# Tuning a nanobody against a dioxygenase ferredoxin

The target is the ferredoxin subunit of the bifunctional 3-phenylpropionate/cinnamic acid dioxygenase, a small electron carrier. The site of interest lies mostly in loops, with a few strand residues, and mixes acidic, polar and hydrophobic side chains.

Target sequence: MLEVCALAELPAGERRTVAWEGTEIGVFNCDGEILAIEDVCTHDGASLGDGPLDTGACTVECPRHGALFDLRTGAALTLPAYIPVETFPVLVEDGQIKIEVE

Starting nanobody (VHH), 124 residues: QVQLVESGGGLVQAGGSLRLSCAASGFKNSSRAMAWFRRAPGKEREFVAAISGRNGYTYYTDSVKGRFTISRDHAKNTVSLQMNSLRPEDTAVYYCARGRGRSIKYLGDEYDYWGQGTRVTVSA

Backbone model:
């Protein structure tokens, strides 16, 4: 399990990026649901970065070309992306957010 | 240290089948996207198929859909490419590659380790 941060440090609508073995993982608080995906647009390899987070739909938009990804499933919802991003199981334990990387 | 070793290439008649295997060492292959690329004589290396890390999503280039199947064996730490209904245009050196992350990409620059390749020749 990879430690991310305390749950109190990630309010609803906020995100955080953590690194694991040369890859970036985005961790999102989508209106109370803690979700994690690989921080990458599968269209061109660009970072999702500070792309818009829609907490109603639980989607993130690639800032480079506008592709939307579902934070729960990793699904590419709009062109130009069509390959899903990987997701990471999230555990909140004793007020700490952890992700499964193995 | 990370190594990828391909095997299973050879000469086969059109319509035949081959199964390529990629033995991975130095990492669990389920922690990364794994892909097959190929290079035909005089052409650039091109994407063939990939399998994502833990989620196991698969993606194929259009010319091989329905004929090729990528799969993973966690116990053996191998990735395989079952190639059916082979055509002369499938003739190439096939390379196994490890993704920089877990998500599938089809551009070669997104892959950080490569095998030395295994040759597939499909005769008419």
């Amino acid at each position: 399990m990879l430690e991310v941060c305390a749950l109190a440090e990630l309010p609803a609508g906020e995100r955080r990026t953590v690194a694991w073995e040369g890859t970036e993982i985005g961790v999102f608080n989508c209106d109370g649901e803690i979700l994690a995906i690989e921080d990458v647009c599968t269209h061109d390899g660009a970072s999702l970065g500070d792309g818009p987070l829609d907490t109603g739909a639980c989607t993130v938009e690639c800032p480079r070309h506008g592709a939307l990804f579902d934070l729960r499933t990793g699904a590419a919802l709009t062109l130009p992306a069509y390959i899903p991003v990987e997701t990471f199981p999230v555990l909140v334990e004793d007020g700490q957010i952890k992700i499964e990387v193995e | 240290q990370v190594q990828l070793v391909e095997s299973g290439g050879g000469l086969v008649q059109a319509g035949g089948s081959l199964r390529l295997s990629c033995a991975a060492s130095g990492f669990k292959n389920s922690s990364r996207a794994m892909a097959w690329f190929r290079r035909a004589p005089g052409k650039e290396r091109e994407f063939v198929a990939a399998i994502s890390g833990r989620n196991g999503y698969t993606y194929y280039t259009d010319s091989v859909k329905g004929r090729f199947t990528i799969s993973r064996d966690h116990a053996k730490n191998t990735v395989s490419l079952q190639m059916n209904s082979l055509r002369p245009e499938d003739t190439a050196v096939y390379y196994c590659a490890r993704g920089r992350g877990r998500s599938i990409k089809y551009l070669g620059d997104e892959y950080d380790y490569w095998g030395q390749g295994t040759r597939v020749t499909v005769s008419a």

Residues are numbered sequentially along each chain, without an antibody scheme. Each round makes mutations in the binding loops (CDR1, CDR2 and CDR3) of the best design so far and is compared with that design. Every structure and binding effect described here is computed, and none is measured.

## Round 1: N55K and G101R

Is binding impaired by N55K and G101R? Yes, it is predicted to be. The binder gains positive charges at Asn55 in CDR2 and at the flexible Gly101 in CDR3. Neither the starting design nor this variant can be placed reliably on the target, so contacts cannot explain the loss. The starting design stays.

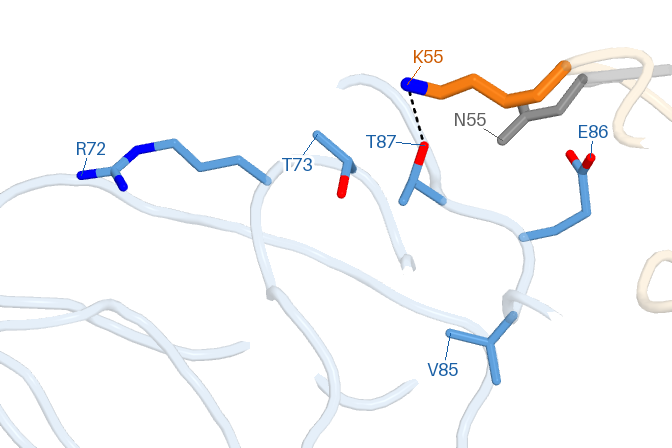
N55K with target Arg72, Thr73, Val85, Glu86 and Thr87, showing the old side chain in gray, the new one in orange and target residues in blue. These views use one predicted model apiece and draw its polar contacts as dashes; the text goes by what most predictions agree on, which may be fewer bonds.

## Round 2: R32K and E110F

Is predicted binding lower or higher after R32K and E110F? Neither; it is essentially the same. Lysine keeps the positive charge of binder Arg32 in CDR1, while phenylalanine replaces the acidic Glu110 in CDR3 with an aromatic ring. The pose remains uncertain, and the pair is not kept.

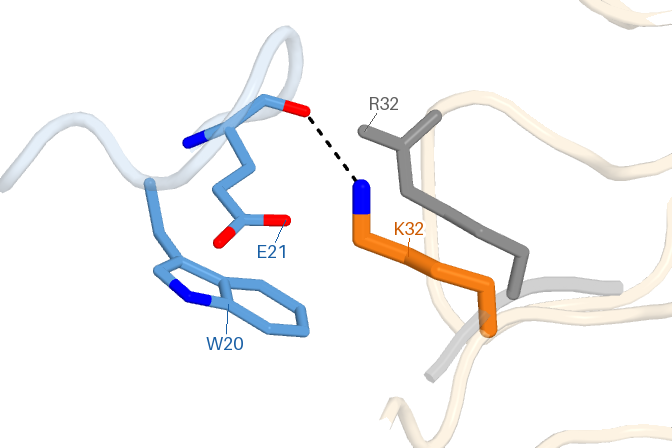
R32K with target Trp20 and Glu21.

## Round 3: S52R and R54K

Is binding preserved in the S52R and R54K variant? No, it is predicted to be reduced. In the binder's CDR2, the small Ser52 becomes long and charged, while Arg54 trades one basic group for another. No dependable structure shows which matters, and both are dropped.

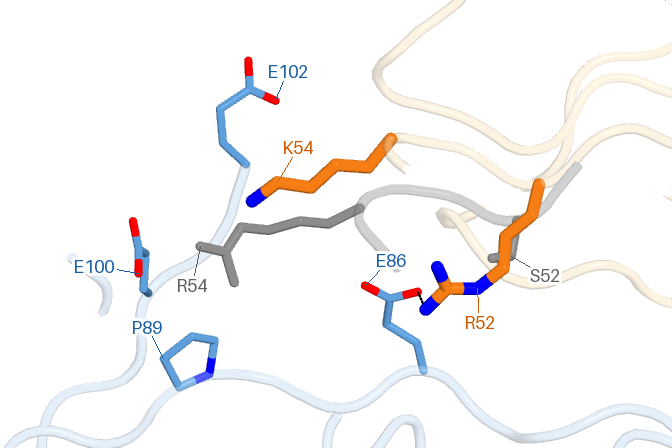
R54K and S52R with target Glu86, Pro89, Glu100 and Glu102.

## Round 4: G53K and I104Y

Is the G53K and I104Y variant a weaker or stronger partner for the target? Weaker, the prediction suggests. Binder Gly53 in CDR2 acquires a charged side chain, and the branched Ile104 in CDR3 becomes a larger aromatic residue. Their contacts are unresolved, and the starting design stands.

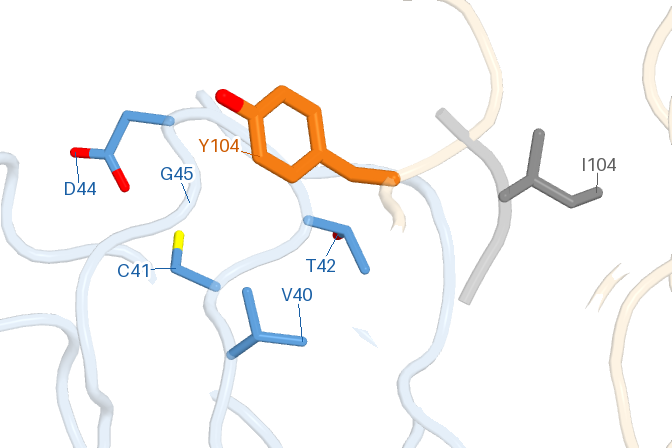
I104Y with target Val40, Cys41, Thr42, Asp44 and Gly45, the old binder overlaid on the new pose.

## Round 5: S52R and Y106T

Do S52R and Y106T impair binding? Yes, computed binding falls. Arginine again replaces binder Ser52 in CDR2, and Tyr106 in CDR3 gives up its ring for a short, hydroxyl-bearing side chain. With no settled pose, the cause stays open. Neither mutation is carried forward.

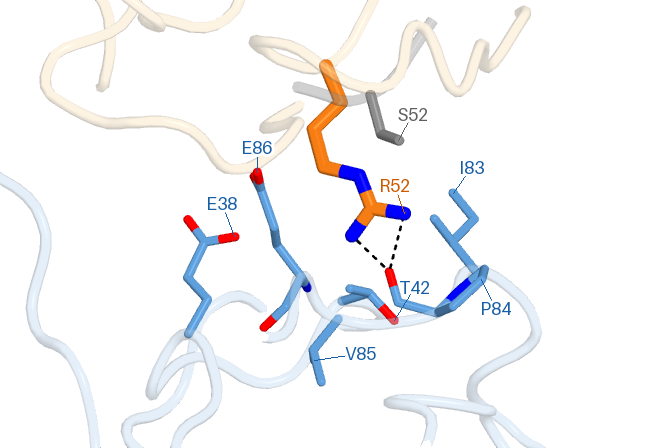
S52R with target Glu38, Thr42, Ile83, Pro84, Val85 and Glu86.

## Round 6: Y57K and K105D

Is modelled binding lower or higher after Y57K and K105D? Lower. The binder exchanges the flat ring of Tyr57 in CDR2 for a flexible, charged chain, and the charge at Lys105 in CDR3 turns negative. The complex is too uncertain to interpret, and the pair is set aside.

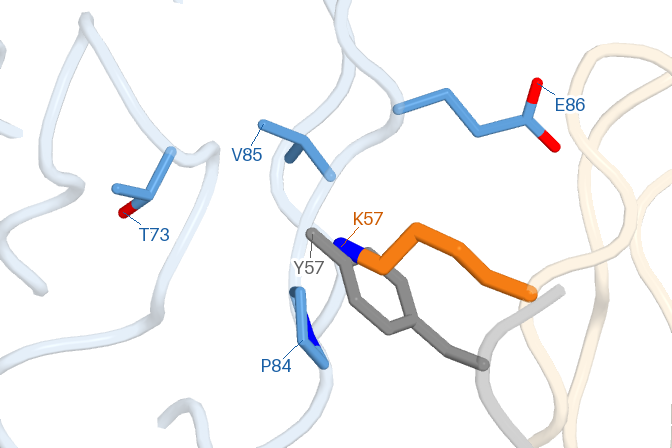
Y57K with target Thr73, Pro84, Val85 and Glu86.

## Round 7: N55T and Y59V

Is binding preserved with N55T and Y59V? Yes, it is predicted to be essentially preserved. Binder Asn55 and Tyr59, both in CDR2, become short, branched residues, one polar and one hydrophobic. The nanobody still has no clear placement, and the starting design remains the best so far.

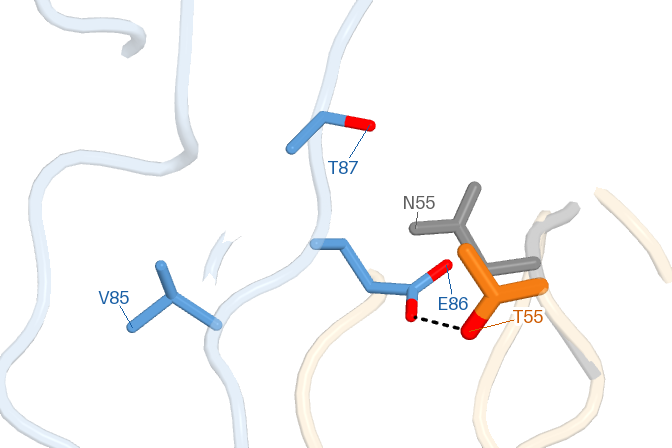
N55T with target Val85, Glu86 and Thr87.

## Round 8: G53K and S103K

Do G53K and S103K make a weaker or stronger partner? Weaker, as modelled. Two small binder residues, Gly53 in CDR2 and Ser103 in CDR3, become lysines. There are no trustworthy contacts to read, but adding positive charge seems insufficient even against an acidic target. Both are discarded.

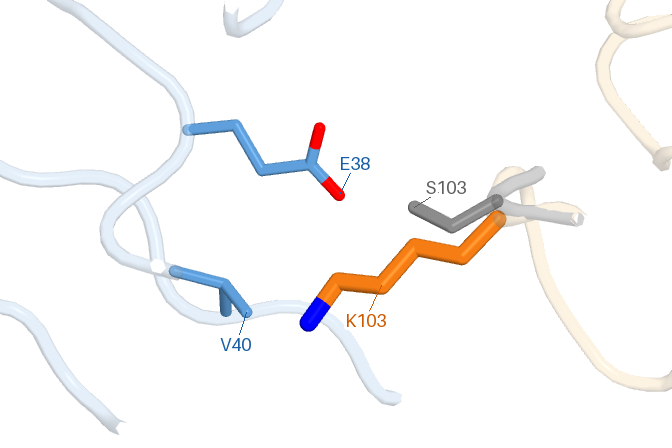
S103K with target Glu38 and Val40, the old binder overlaid on the new pose.

## Round 9: R32H and S52R

Is binding impaired by R32H and S52R? Yes, according to the prediction. Binder Arg32 in CDR1 becomes a mostly neutral histidine, and Ser52 in CDR2 becomes arginine. All three variants containing S52R fare worse, which casts suspicion on it, though it always has a companion and never a reliable pose. The pair is dropped.

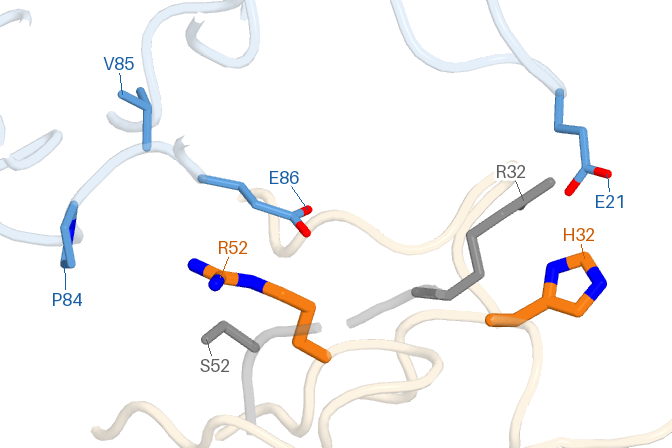
S52R and R32H with target Glu21, Pro84, Val85 and Glu86.

## Round 10: N55H and G101S

Is predicted binding lower or higher after N55H and G101S? Lower. Histidine puts a polar ring in place of binder Asn55 in CDR2, and serine limits the backbone freedom of Gly101 in CDR3. The uncertain pose offers no explanation, and the starting design is retained.

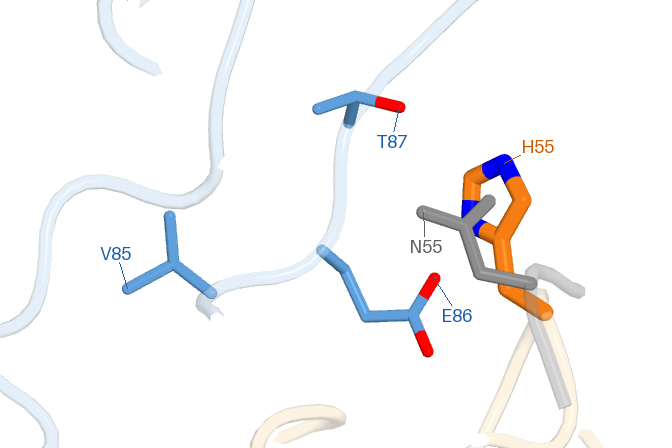
N55H with target Val85, Glu86 and Thr87.

## Round 11: R32E and E110V

Is binding preserved in the R32E and E110V variant? Yes, computed binding is about the same. The charge at binder Arg32 in CDR1 is reversed, while Glu110 in CDR3 becomes small and hydrophobic. Without a defined interface, this tolerance says little about either position. Neither mutation is kept.

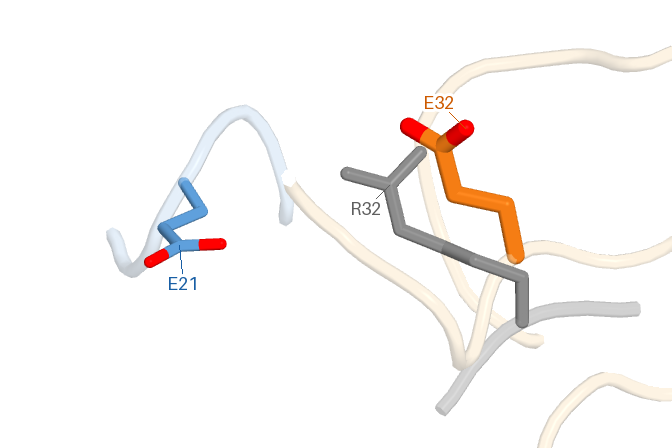
R32E with target Glu21.

## Round 12: G53R and S103I

Is the G53R and S103I variant a weaker or stronger partner? It is expected to be weaker. As in round 8, binder Gly53 in CDR2 and Ser103 in CDR3 both grow, this time with a hydrophobic residue at 103. Bulk at one or both may be unwelcome, although no firm pose supports that inference. The starting design stays.

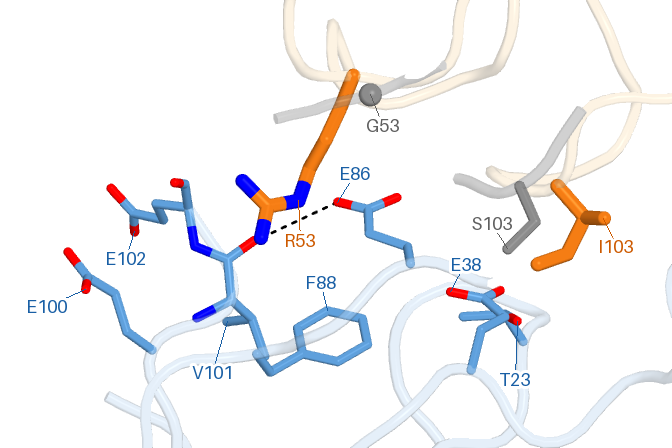
S103I and G53R with target Thr23, Glu38, Glu86, Phe88, Glu100, Val101 and Glu102.

## Round 13: R32N and Y57L

Do R32N and Y57L impair binding? Yes, modelled binding declines. Binder Arg32 in CDR1 loses its charge, and Tyr57 in CDR2 loses its ring and hydroxyl. Together with round 6, this may point to a role for the tyrosine, but the mutations are paired and their contacts unknown. Both are left behind.

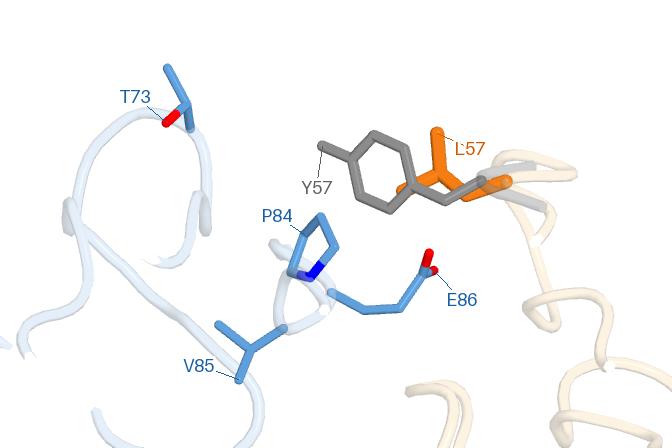
Y57L with target Thr73, Pro84, Val85 and Glu86.

## Round 14: R32K and N55M

Is predicted binding lower or higher after R32K and N55M? Higher, and this variant becomes the best design so far. Where the starting design has no reliable placement, this one settles into a defined pose. Binder Lys32 in CDR1 rests against target Trp20 and Glu21 and hydrogen-bonds to the Glu21 backbone. Binder Met55 in CDR2 lies against target Glu86 and Thr87, and its own backbone hydrogen-bonds to Glu86.

Lysine offers a hydrocarbon stem for packing and an amine for hydrogen bonding. Methionine, flexible and nonpolar, may fit the target loop better than the asparagine, lysine, threonine or histidine seen at position 55 earlier. R32K brings no gain alongside E110F in round 2, which hints at a role for Met55, but neither mutation is tested alone, so the credit belongs to the pair.

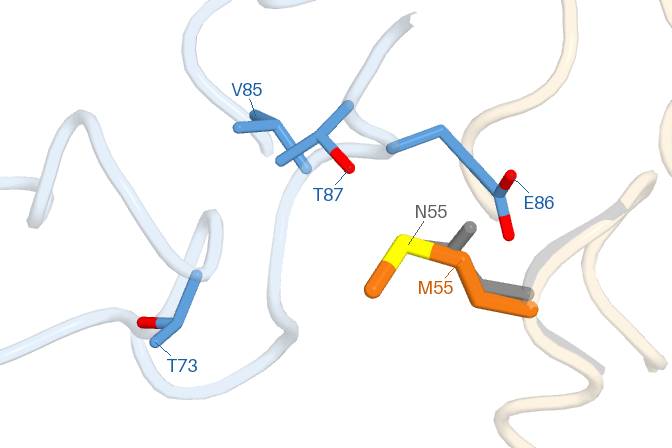
N55M with target Thr73, Val85, Glu86 and Thr87.

## Round 15: R102L and K105M

Is binding preserved when R102L and K105M are added? Preserved and greatly improved, the prediction says, and both CDR3 mutations are carried forward. Binder Arg102 lies against target Trp20, Glu86 and Phe88. Leu102 keeps those contacts and the hydrogen bond from its backbone to target Glu38, and now packs against Glu38 too, while giving up a hydrogen bond to the backbone of target Val101. Binder Met105 retains the lysine's contact with target Val40 and adds Thr42.

Elsewhere, binder Asn29 meets target Trp20, binder Arg54 meets target Phe88, and binder Tyr106 hydrogen-bonds to the backbone of target His43. Target Thr87 loses its hydrogen bond with binder Arg54 and its packing with binder Met55.

A likely reading is that these patches favor hydrophobic side chains despite the acids nearby. Neither original residue forms a salt bridge in the model, so leucine and methionine may supply the packing without the cost of drawing a charge out of water. Their separate contributions are unknown.

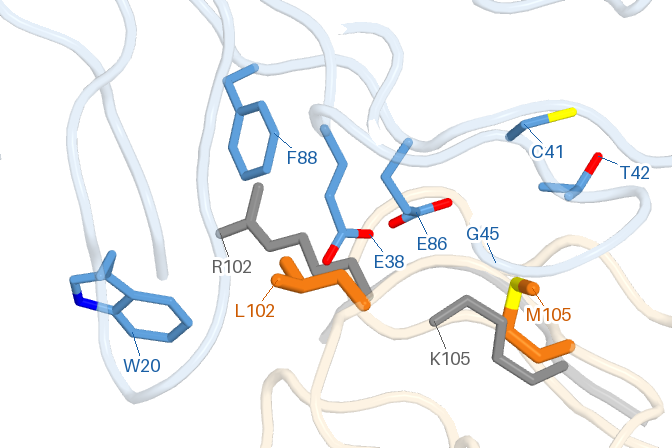
R102L and K105M with target Trp20, Glu38, Cys41, Thr42, Gly45, Glu86 and Phe88.

## Round 16: I104M and M105D

Is the I104M and M105D variant a weaker or stronger partner? Far weaker, as computed. In the binder's CDR3, Met104 contacts target Ile83 just as Ile104 does. Binder Asp105, however, only grazes target Thr42 and Gly45, whereas Met105 sits against Val40 and Thr42.

Aspartate is probably too short and polar to cover this patch, and it brings a negative charge to an already acidic site. K105D also belongs to a losing pair in round 6. This makes position 105 the likelier cause, without clearing I104M. The round 15 design stays.

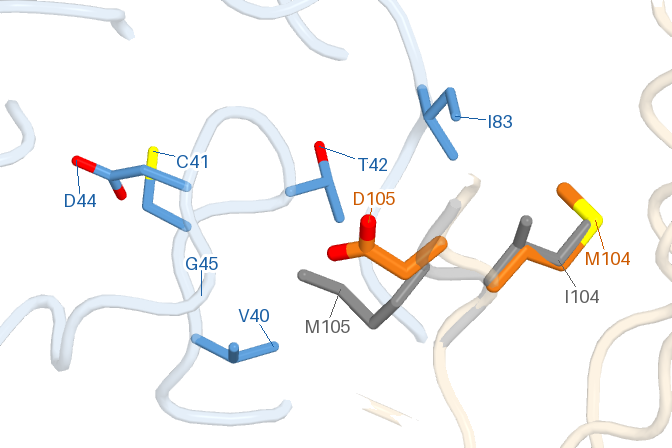
M105D and I104M with target Val40, Cys41, Thr42, Asp44, Gly45 and Ile83.

## Round 17: K28R and S103H

Is binding impaired by K28R and S103H? Yes, it is predicted to be severely impaired. In CDR1, binder Lys28 hardly reaches target Glu21, while Arg28 forms a salt bridge with it. In CDR3, binder His103 keeps the serine's backbone and side-chain hydrogen bonds to target Glu38 and adds packing against Glu38, Val40 and Thr42, but loses the hydrogen bond to the backbone of target Glu86.

Other contacts shift as well. Target Thr23 gains a hydrogen bond from binder Lys32 and packing from binder Leu102, and binder Tyr106 hydrogen-bonds to target Tyr82. Meanwhile, CDR2 residues Ser52, Arg54 and Tyr59 lose their packing against target Glu86, Pro89 and Ile83, respectively.

With so many gains, contacts alone do not explain the size of the loss. The larger histidine may disturb how CDR2 sits, and lysine and isoleucine at 103 also appear in losing pairs, though no variant isolates this position. Both mutations are rejected.

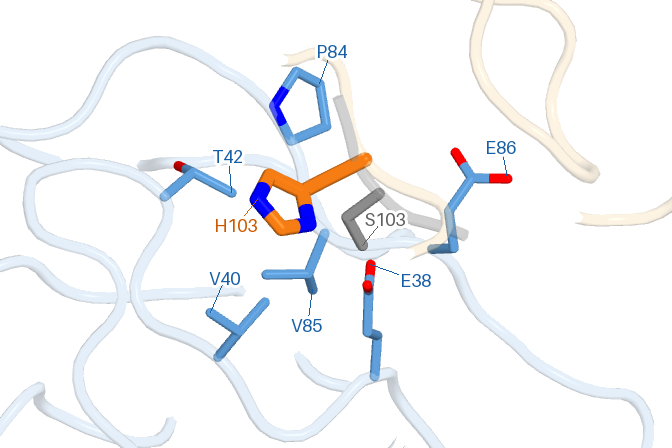
S103H with target Glu38, Val40, Thr42, Pro84, Val85 and Glu86.

## Which design comes out best?

The round 15 design does. It carries R32K, N55M, R102L and K105M, has a confidently modelled interface, and is predicted to bind far better than the starting nanobody.

Final sequence: QVQLVESGGGLVQAGGSLRLSCAASGFKNSSKAMAWFRRAPGKEREFVAAISGRMGYTYYTDSVKGRFTISRDHAKNTVSLQMNSLRPEDTAVYYCARGRGLSIMYLGDEYDYWGQGTRVTVSA

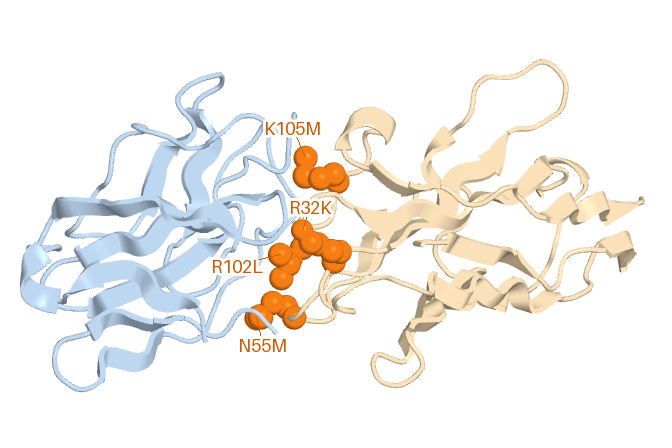
The whole final complex, with the target in pale blue, the binder in pale orange and the side chains that differ from the start as orange spheres.

## What does this target want from a binder?

The predictions favor a largely hydrophobic CDR3 surface held by hydrogen bonds. Binder Leu102 covers target Trp20 and Phe88, and binder Met105 covers target Val40 and Thr42. Binder Ile104 and Tyr106 share target Ile83, while binder Leu107 rests on target Asp44. Among them, the small, polar Ser103 links target Glu38 to the backbone of Glu86.

In CDR2, the favored design surrounds target Glu86 with hydrogen bonds from Ser52 and the backbones of Arg54 and Met55, with the methionine adding packing. The aromatic binder residues Tyr57 and Tyr59 lie along the target stretch from Tyr82 to Pro84. In CDR1, Asn29 and Ser31 meet target Trp20, and binder Lys32 engages target Glu21.

Because all the mutations come in pairs, advice on any single position is an inference. With that limit, the predictions favor keeping binder positions 52, 53 and 103 small, retaining Tyr57, Gly101 and Ile104, and avoiding aspartate at 105. They give no support to adding positive charge simply because the target is acidic: the largest predicted gain comes from replacing two basic residues with hydrophobic ones.